User: The target is small ribosomal subunit protein bS16 from the Patescibacteria group.

Target sequence: MLMIRLQRIGRKNEAHFRVVLTDSKNSAKSGKFLEILGTYNPHESTINLKQDRIAHWVSNGAQVSDTVHNFLVKEGALKTKKKNVLSKKSPTKKRKELKAAK

Starting binder: SEEAQELEEEFILFAMFMRLEERRELYEAIRNATLTREDFERLVDRTYERANIPLAFTDEAFFNFVNDAIERGDSDDLLDILDAFIREKAQ

Structure prediction before any mutation:
């Protein structure tokens, strides 16, 4: 099963990050990937995403966690709508009281 | 586990969108084992509001992920993540 993941790479004290297509059977610490879909540029503090490649794999059924999904939508690599909850009608109350899933 | 891997991804995202001084604050709190839930949730709320994205986990689950690593003495991966974004300020 193909997944799009945010991957930490590099040696201890030299971490940096990529967005990659990977097989779900690969562990995150293995660093294995099938395709690089984005990189983080430490000199510019910018994220470079290959929007067409990301859209291609998502359309072909690649899985995306909620974390990575929200990131990709924010960065404009996905055009799906965010999940919005309708319970923003009480801004002075913490929403945790309404969202407790027990 | 898959949830732990997704929580690490969430921590990377959190660190990416924090301000430099907030990253340093969290780094020191984790390193010195002085992180409180209140301080962590304040940093999360500020960061995610500024980034205009939702947190993909409950506040409790995200805090417990970080705090459990601190209590186990196994926080080096979290510190390495923060350090990567602290060091990126080099021009």
């Amino acid at each position: 099963m193909l997944m799009i993941r945010l991957q930490r790479i590099g040696r201890k004290n030299e971490a940096h990050f990529r967005v990659v297509l990977t097989d779900s059977k690969n562990s995150a610490k293995s660093g294995k990937f099938l395709e690089i879909l984005g990189t983080y540029n430490p000199h510019e503090s910018t994220i470079n995403l290959k929007q067409d490649r990301i859209a291609h794999w998502v359309s072909n059924g690649a899985q995306v966690s909620d974390t990575v999904h929200n990131f990709l939508v924010k960065e404009g690599a996905l055009k799906t709508k965010k999940k919005n909850v309708l319970s923003k009608k009480s801004p002075t109350k913490k929403r945790k009281e309404l969202k407790a899933a027990k | 586990s898959e949830e732990a891997q997704e929580l690490e991804e969430e921590f990377i995202l959190f660190a990416m969108f924090m301000r430099l001084e907030e990253r340093r604050e969290l780094y020191e709190a984790i390193r010195n084992a002085t992180l409180t839930r209140e301080d962590f949730e304040r940093l999360v709320d500020r960061t995610y509001e500024r980034a205009n994205i939702p947190l993909a986990f409950t506040d409790e689950a995200f805090f417990n992920f970080v705090n459990d690593a601190i209590e186990r003495g196994d926080s080096d991966d979290l510190l390495d993540i923060l350090d990567a974004f602290i060091r990126e300020k080099a021009q």

Expert: All structures and binding outcomes here are predictions, with no experimental measurements behind them.

User: What does Phe17→Tyr do in the binder's first helix?

Expert: It is predicted to be advantageous. Phe17 lies against the target's Phe71 and Lys74. Tyrosine gives up Phe71, keeps Lys74 and hydrogen-bonds to target Glu75, so its hydroxyl may suit this polar edge. Elsewhere, binder Glu2 and Asp80 gain salt bridges to target Arg5 and Arg8, respectively. This variant becomes the reference, the design on which further edits are made.

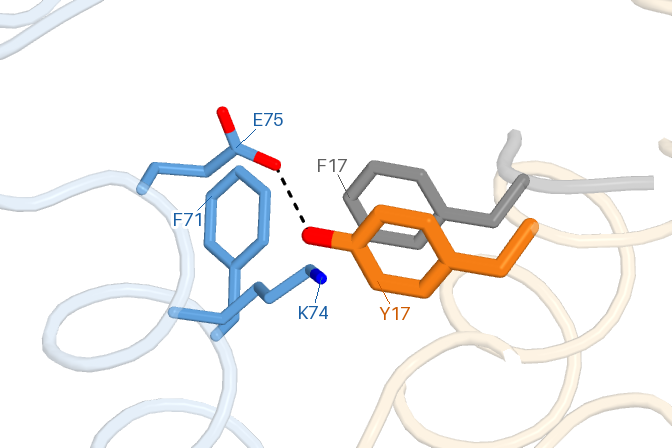
Phe17→Tyr, with the old side chain in gray, the new one in orange and target Phe71, Lys74 and Glu75 in blue. In every panel, a dashed line is a polar contact in that particular model; the text counts only contacts that most of the models share.

User: How about Asp45→Val, Asp83→Glu and Glu88→Gln together?

Expert: They are predicted to be tolerated, without gain, so the reference stays. In helix 3, Val45 drops a marginal contact with target Lys96. In helix 5, residue 83 still grazes target Asn13, while Gln88 keeps target Pro42 but loses the hydrogen bonds to Tyr40 and Ser45. The binder also shifts on the target.

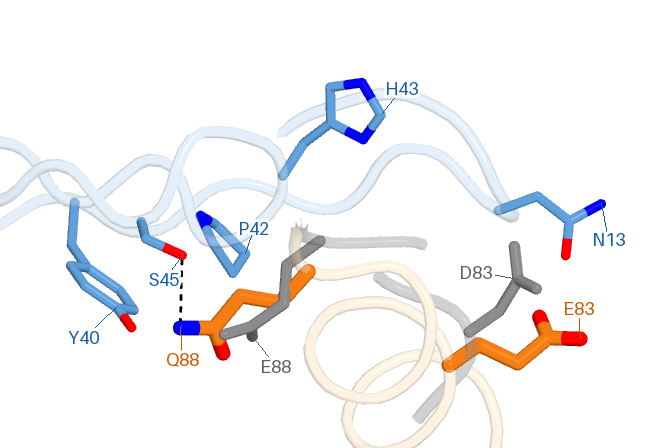
Glu88→Gln and Asp83→Glu with target Asn13, Tyr40, Pro42 and Ser45.

User: And Ile81→Thr, in helix 5?

Expert: Binding is computed to be about the same, and the edit is not kept. Ile81 rests on the target's Arg8 and Phe17. Threonine still meets the ring and hydrogen-bonds to the arginine, perhaps offsetting the salt bridge that binder Glu8 loses there.

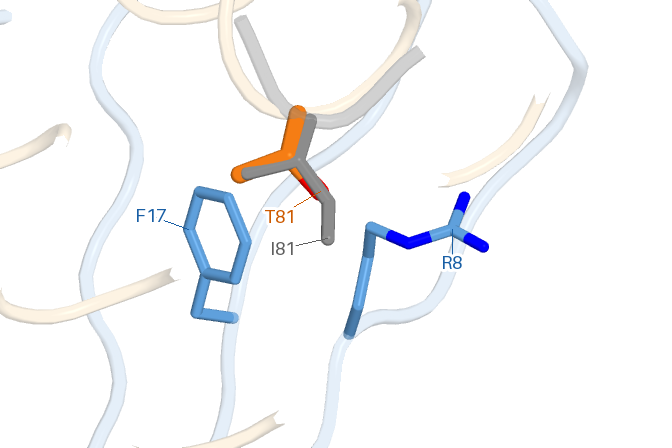
Ile81→Thr beside target Arg8 and Phe17.

User: What happens with Arg23→Lys, Ala61→Glu and Asp83→Asn?

Expert: This variant is predicted to bind far worse and is dropped. Arg23 in helix 2 and Ala61 in helix 4 have no consistent target partner, and Asp83 only brushes target Asn13. The variant cannot be placed reliably on the target, and those sparse contacts do not explain why.

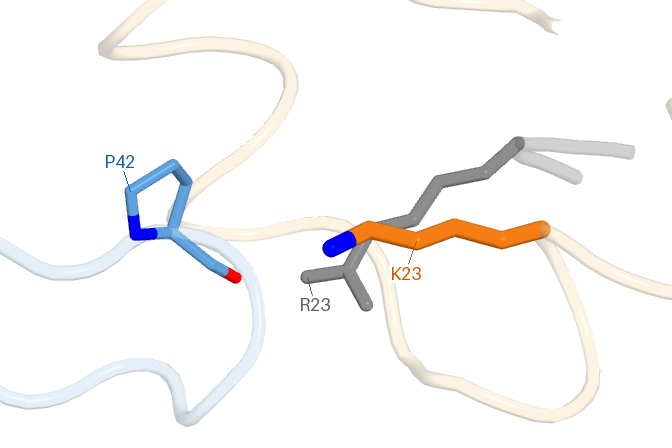
Arg23→Lys with target Pro42.

User: What about Asp83→Glu alone?

Expert: It is expected to hurt greatly, so Asp83 stays. Where aspartate skims target Asn13, the longer glutamate forms a salt bridge with target Arg8 and a hydrogen bond to the Ala15 backbone. The binder shifts, however, and loses contacts from its Glu2, Ala56 and Ala84. The new bonds may come at the expense of overall fit, but the same edit is tolerated alongside Asp45→Val and Glu88→Gln, so the cost appears to depend on context.

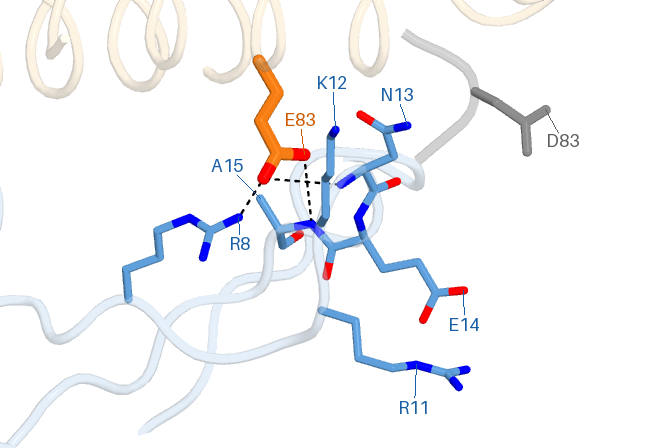
Asp83→Glu near target Arg8, Asn13 and Ala15, with the old binder laid onto the new pose.

User: How do Ile53→Glu, Asp80→Ser and Phe85→Met fare?

Expert: Together they are computed to be strongly unfavorable, and the reference stands. Loop residue 53 still lies against target Lys74 and adds salt bridges to it and Lys82. In helix 5, Ser80 replaces a salt bridge to target Arg8 with a hydrogen bond and releases the Asn13 backbone. Met85 keeps target Phe17 and Tyr40 and adds Pro42. Binder Glu2 and Glu8 lose their salt bridges too, so poorer charge pairing with the target's arginines is a plausible cause, though no single edit can be blamed.

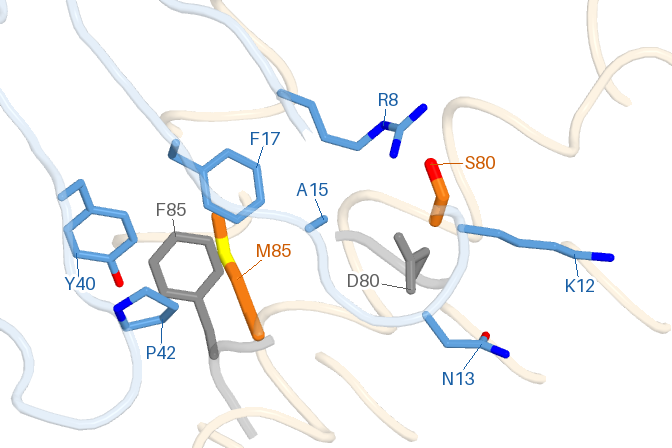
Asp80→Ser and Phe85→Met with target Arg8, Asn13, Phe17, Tyr40 and Pro42.

User: What does Arg19→Thr do?

Expert: It is predicted to be neutral and is not carried forward. Neither side chain at this loop position holds a lasting contact with the target, which probably explains the indifference.

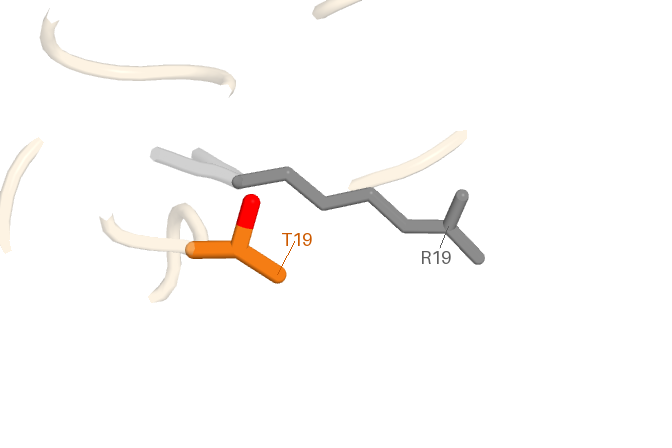
Arg19→Thr, with no target residue near enough to draw.

User: And Pro54→Leu?

Expert: That edit is predicted to be severely damaging, so proline stays. Pro54 sits in a loop, nestling against target Asn70 and hydrogen-bonding to it through the binder's backbone. With leucine, no dependable binding arrangement emerges. Proline restricts backbone motion, and it may hold this loop in the shape that meets the target.

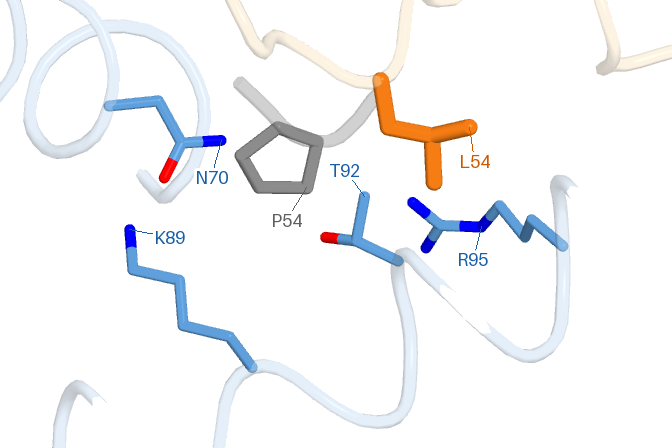
Pro54→Leu laid onto the earlier design's pose, near target Asn70, Lys89, Thr92 and Arg95.

User: What comes of Met16→Glu, Arg87→Ser and Glu88→Ala?

Expert: The combination is expected to hurt badly and is discarded. In helix 1, residue 16 moves from target Phe71 to Tyr40. Ser87 loses faint contacts with target Asn13 and His43, and Ala88 retains target Pro42 without the hydrogen bonds to Tyr40 and Ser45. Placing a charge among aromatic residues could be costly at position 16, but this variant does not isolate that effect.

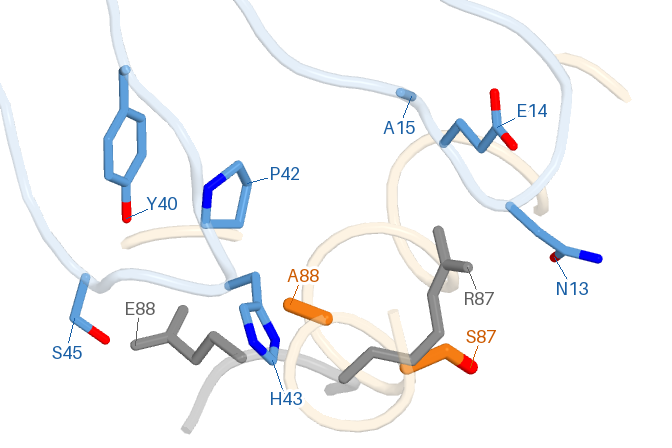
Glu88→Ala and Arg87→Ser with target Asn13, Tyr40, Pro42, His43 and Ser45.

User: How about Arg37→Thr, in helix 3?

Expert: Predicted binding is essentially unchanged, and so is the reference. Neither residue engages the target steadily, so the positive charge seems dispensable here.

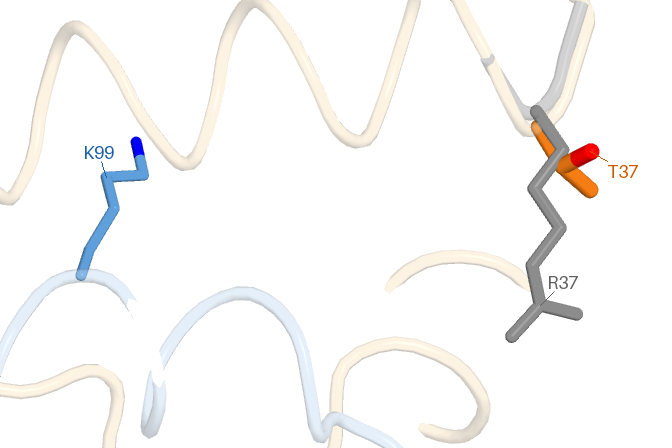
Arg37→Thr with target Lys99.

User: What about Phe85→Leu?

Expert: It is predicted to be tolerated but brings no advantage, so Phe85 remains. Leucine reaches the same target residues, Phe17 and Tyr40, which suggests that hydrophobic bulk matters more here than an aromatic ring.

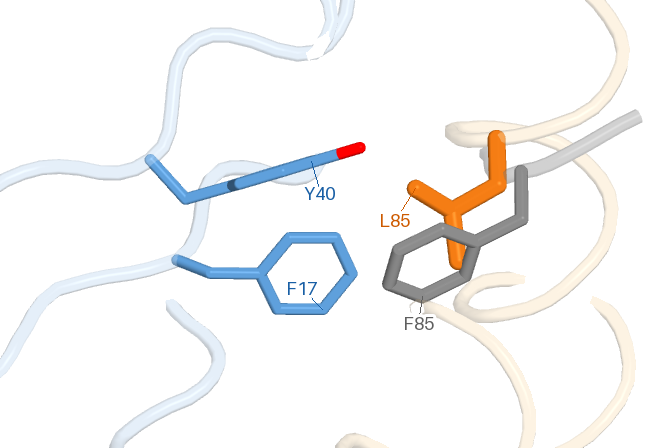
Phe85→Leu beside target Phe17 and Tyr40.

User: And Leu13→Asp, Glu41→Gln and Pro54→Val?

Expert: This variant is computed to be highly unfavorable and is set aside. In the reference, Leu13 in helix 1 touches target Phe71, Pro54 meets target Asn70, and Glu41 in helix 3 has no stable partner on the target. The variant's placement is too uncertain to assign contacts. Charging a hydrophobic contact or loosening the loop could each contribute.

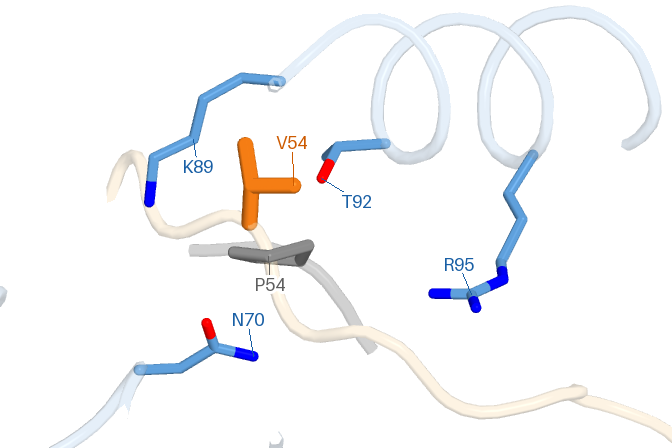
Pro54→Val laid onto the earlier design's pose, with target Asn70, Lys89, Thr92 and Arg95.

User: What does Glu88→Asp do?

Expert: It is expected to make little difference and is not adopted. The shorter acid touches target His43, giving up Pro42 and the hydrogen bonds to Tyr40 and Ser45. As in the variant containing Gln88, those bonds appear to add little.

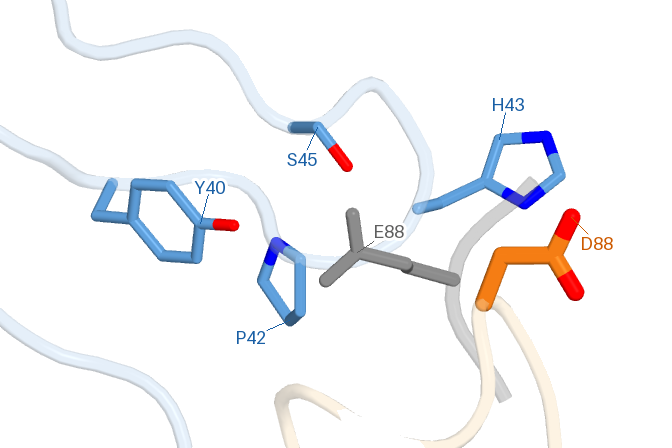
Glu88→Asp with target Tyr40, Pro42, His43 and Ser45.

User: How do Tyr17→Ile, Arg23→Leu and Glu88→Met fare?

Expert: This variant is predicted to bind better and becomes the reference. Ile17 lets go of target Lys74 and Glu75, and residue 23 still makes no regular contact. Met88 trades the glutamate's hydrogen bonds for packing across target Phe17, Tyr40 and Pro42, a patch that plausibly suits a flexible, nonpolar side chain. Binder Leu13 and Met16 also pick up target Thr67 and Ile47, respectively. The gain belongs to the edits as a group, since none is tested alone.

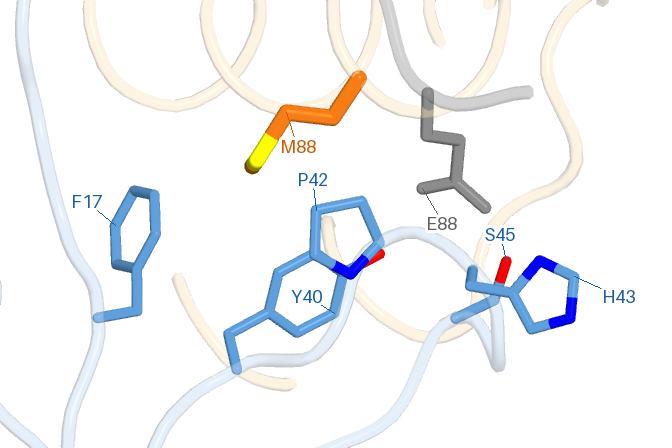
Glu88→Met with target Phe17, Tyr40, Pro42, His43 and Ser45.

User: What happens with Glu41→Phe?

Expert: It is computed to be unfavorable, so Glu41 is retained. Neither side chain contacts the target consistently, yet binder Glu9 loses its packing against target Arg5, and binder Ile53 parts from target Asn70. The local contacts offer no clear cause.

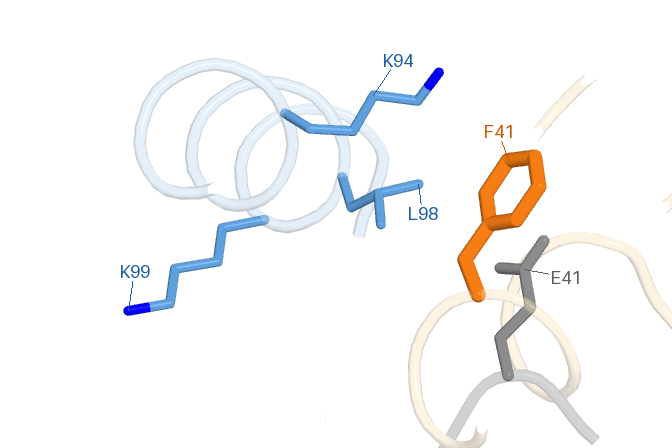
Glu41→Phe with target Lys94, Leu98 and Lys99.

User: And Ile81→Leu?

Expert: The variant is predicted to bind much worse, and Ile81 stays. Both isomers lean on target Phe17, but target Arg8 loses its salt bridge with binder Glu8 and its hydrogen bond to the backbone of binder Asp77. Threonine, tolerated in the earlier reference, branches at the beta carbon as isoleucine does. Leucine branches farther out, which may disturb the fit around that arginine.

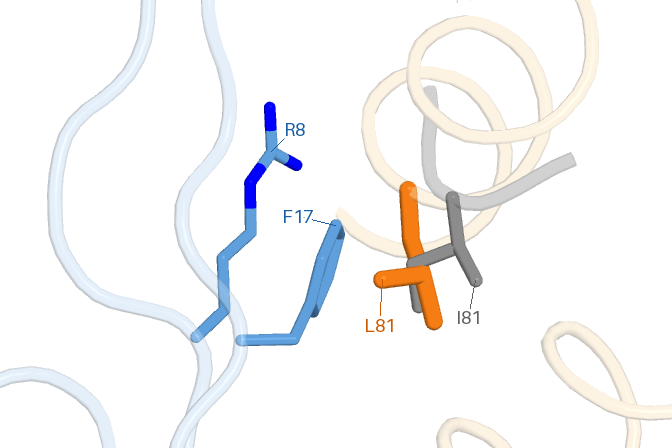
Ile81→Leu beside target Arg8 and Phe17.

User: What about Glu10→Gln, in helix 1?

Expert: It is predicted to be very damaging and is not kept. Glu10 lies against target Thr67 and hydrogen-bonds to it, whereas glutamine hardly reaches it. Binder Glu8 also loses its salt bridge to target Arg8. The side chains are similar in size, so the carboxylate may matter as the stronger hydrogen-bond acceptor.

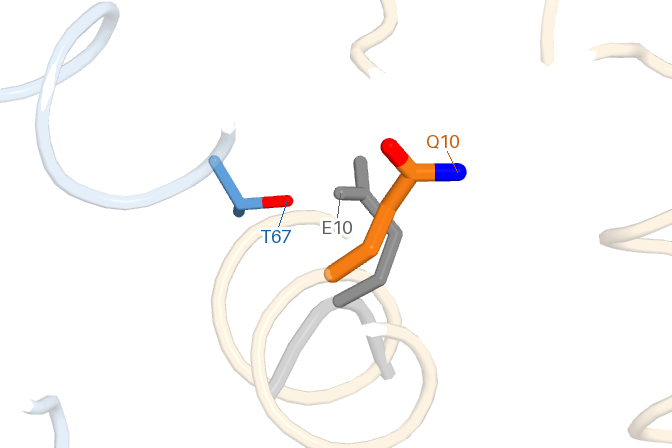
Glu10→Gln beside target Thr67.

User: What does Leu13→Trp do?

Expert: It is expected to hurt severely, so the reference holds. Tryptophan touches target Thr67 and Phe71 just as leucine does, while binder Gln5 loses its packing against target Ala28. The large ring may crowd the seating of helix 1, although the contacts alone do not account for so large a drop.

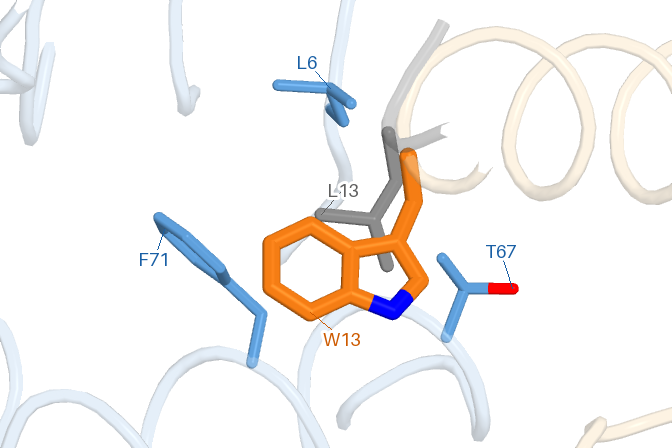
Leu13→Trp with target Leu6, Thr67 and Phe71.

User: Which design is best overall?

Expert: It is the reference carrying Phe17→Ile, Arg23→Leu and Glu88→Met relative to the start, with position 17 having passed through tyrosine. It is predicted to bind far better than the starting binder, and its interface is modelled with confidence.

Final binder: SEEAQELEEEFILFAMIMRLEELRELYEAIRNATLTREDFERLVDRTYERANIPLAFTDEAFFNFVNDAIERGDSDDLLDILDAFIRMKAQ

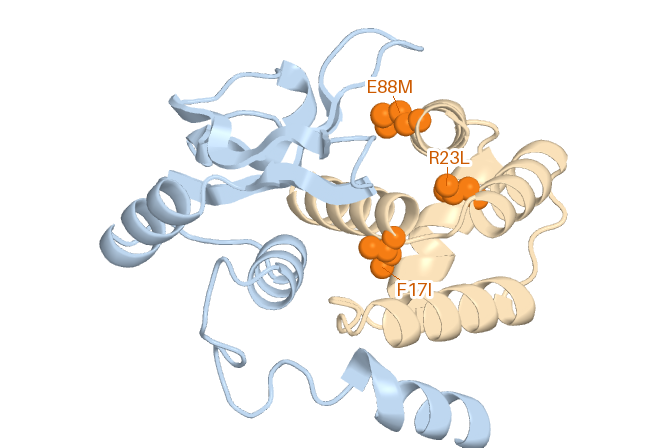
The whole final complex, with the target in pale blue, the binder in pale orange and the side chains that differ from the start as orange spheres.

User: What does this target want from a binder?

Expert: The predictions favor a hydrophobic center bordered by acids, carried mainly by helices 1 and 5. Binder Ile12, Leu13 and Met16 cover target Leu6, Phe17, Tyr40, Ile47 and Phe71, while binder Ile81, Ala84, Phe85 and Met88 gather around target Phe17. Position 13 favors leucine over tryptophan, 81 seems to prefer beta branching, and 85 accepts phenylalanine or leucine. Position 88 is permissive, with methionine in the best design.

At the border, binder Glu8, Asp77 and Asp80 pair with target Arg8, and binder Glu9 and Glu10 hydrogen-bond to target Ser65 and Thr67. Binder Pro54 sets its loop against target Asn70.

The predictions disfavor replacing that proline, neutralizing Glu10, or introducing Leu81, Phe41 or a lone Glu83. Acids at binder positions 13 and 16 also look risky, though that evidence comes only from combined edits.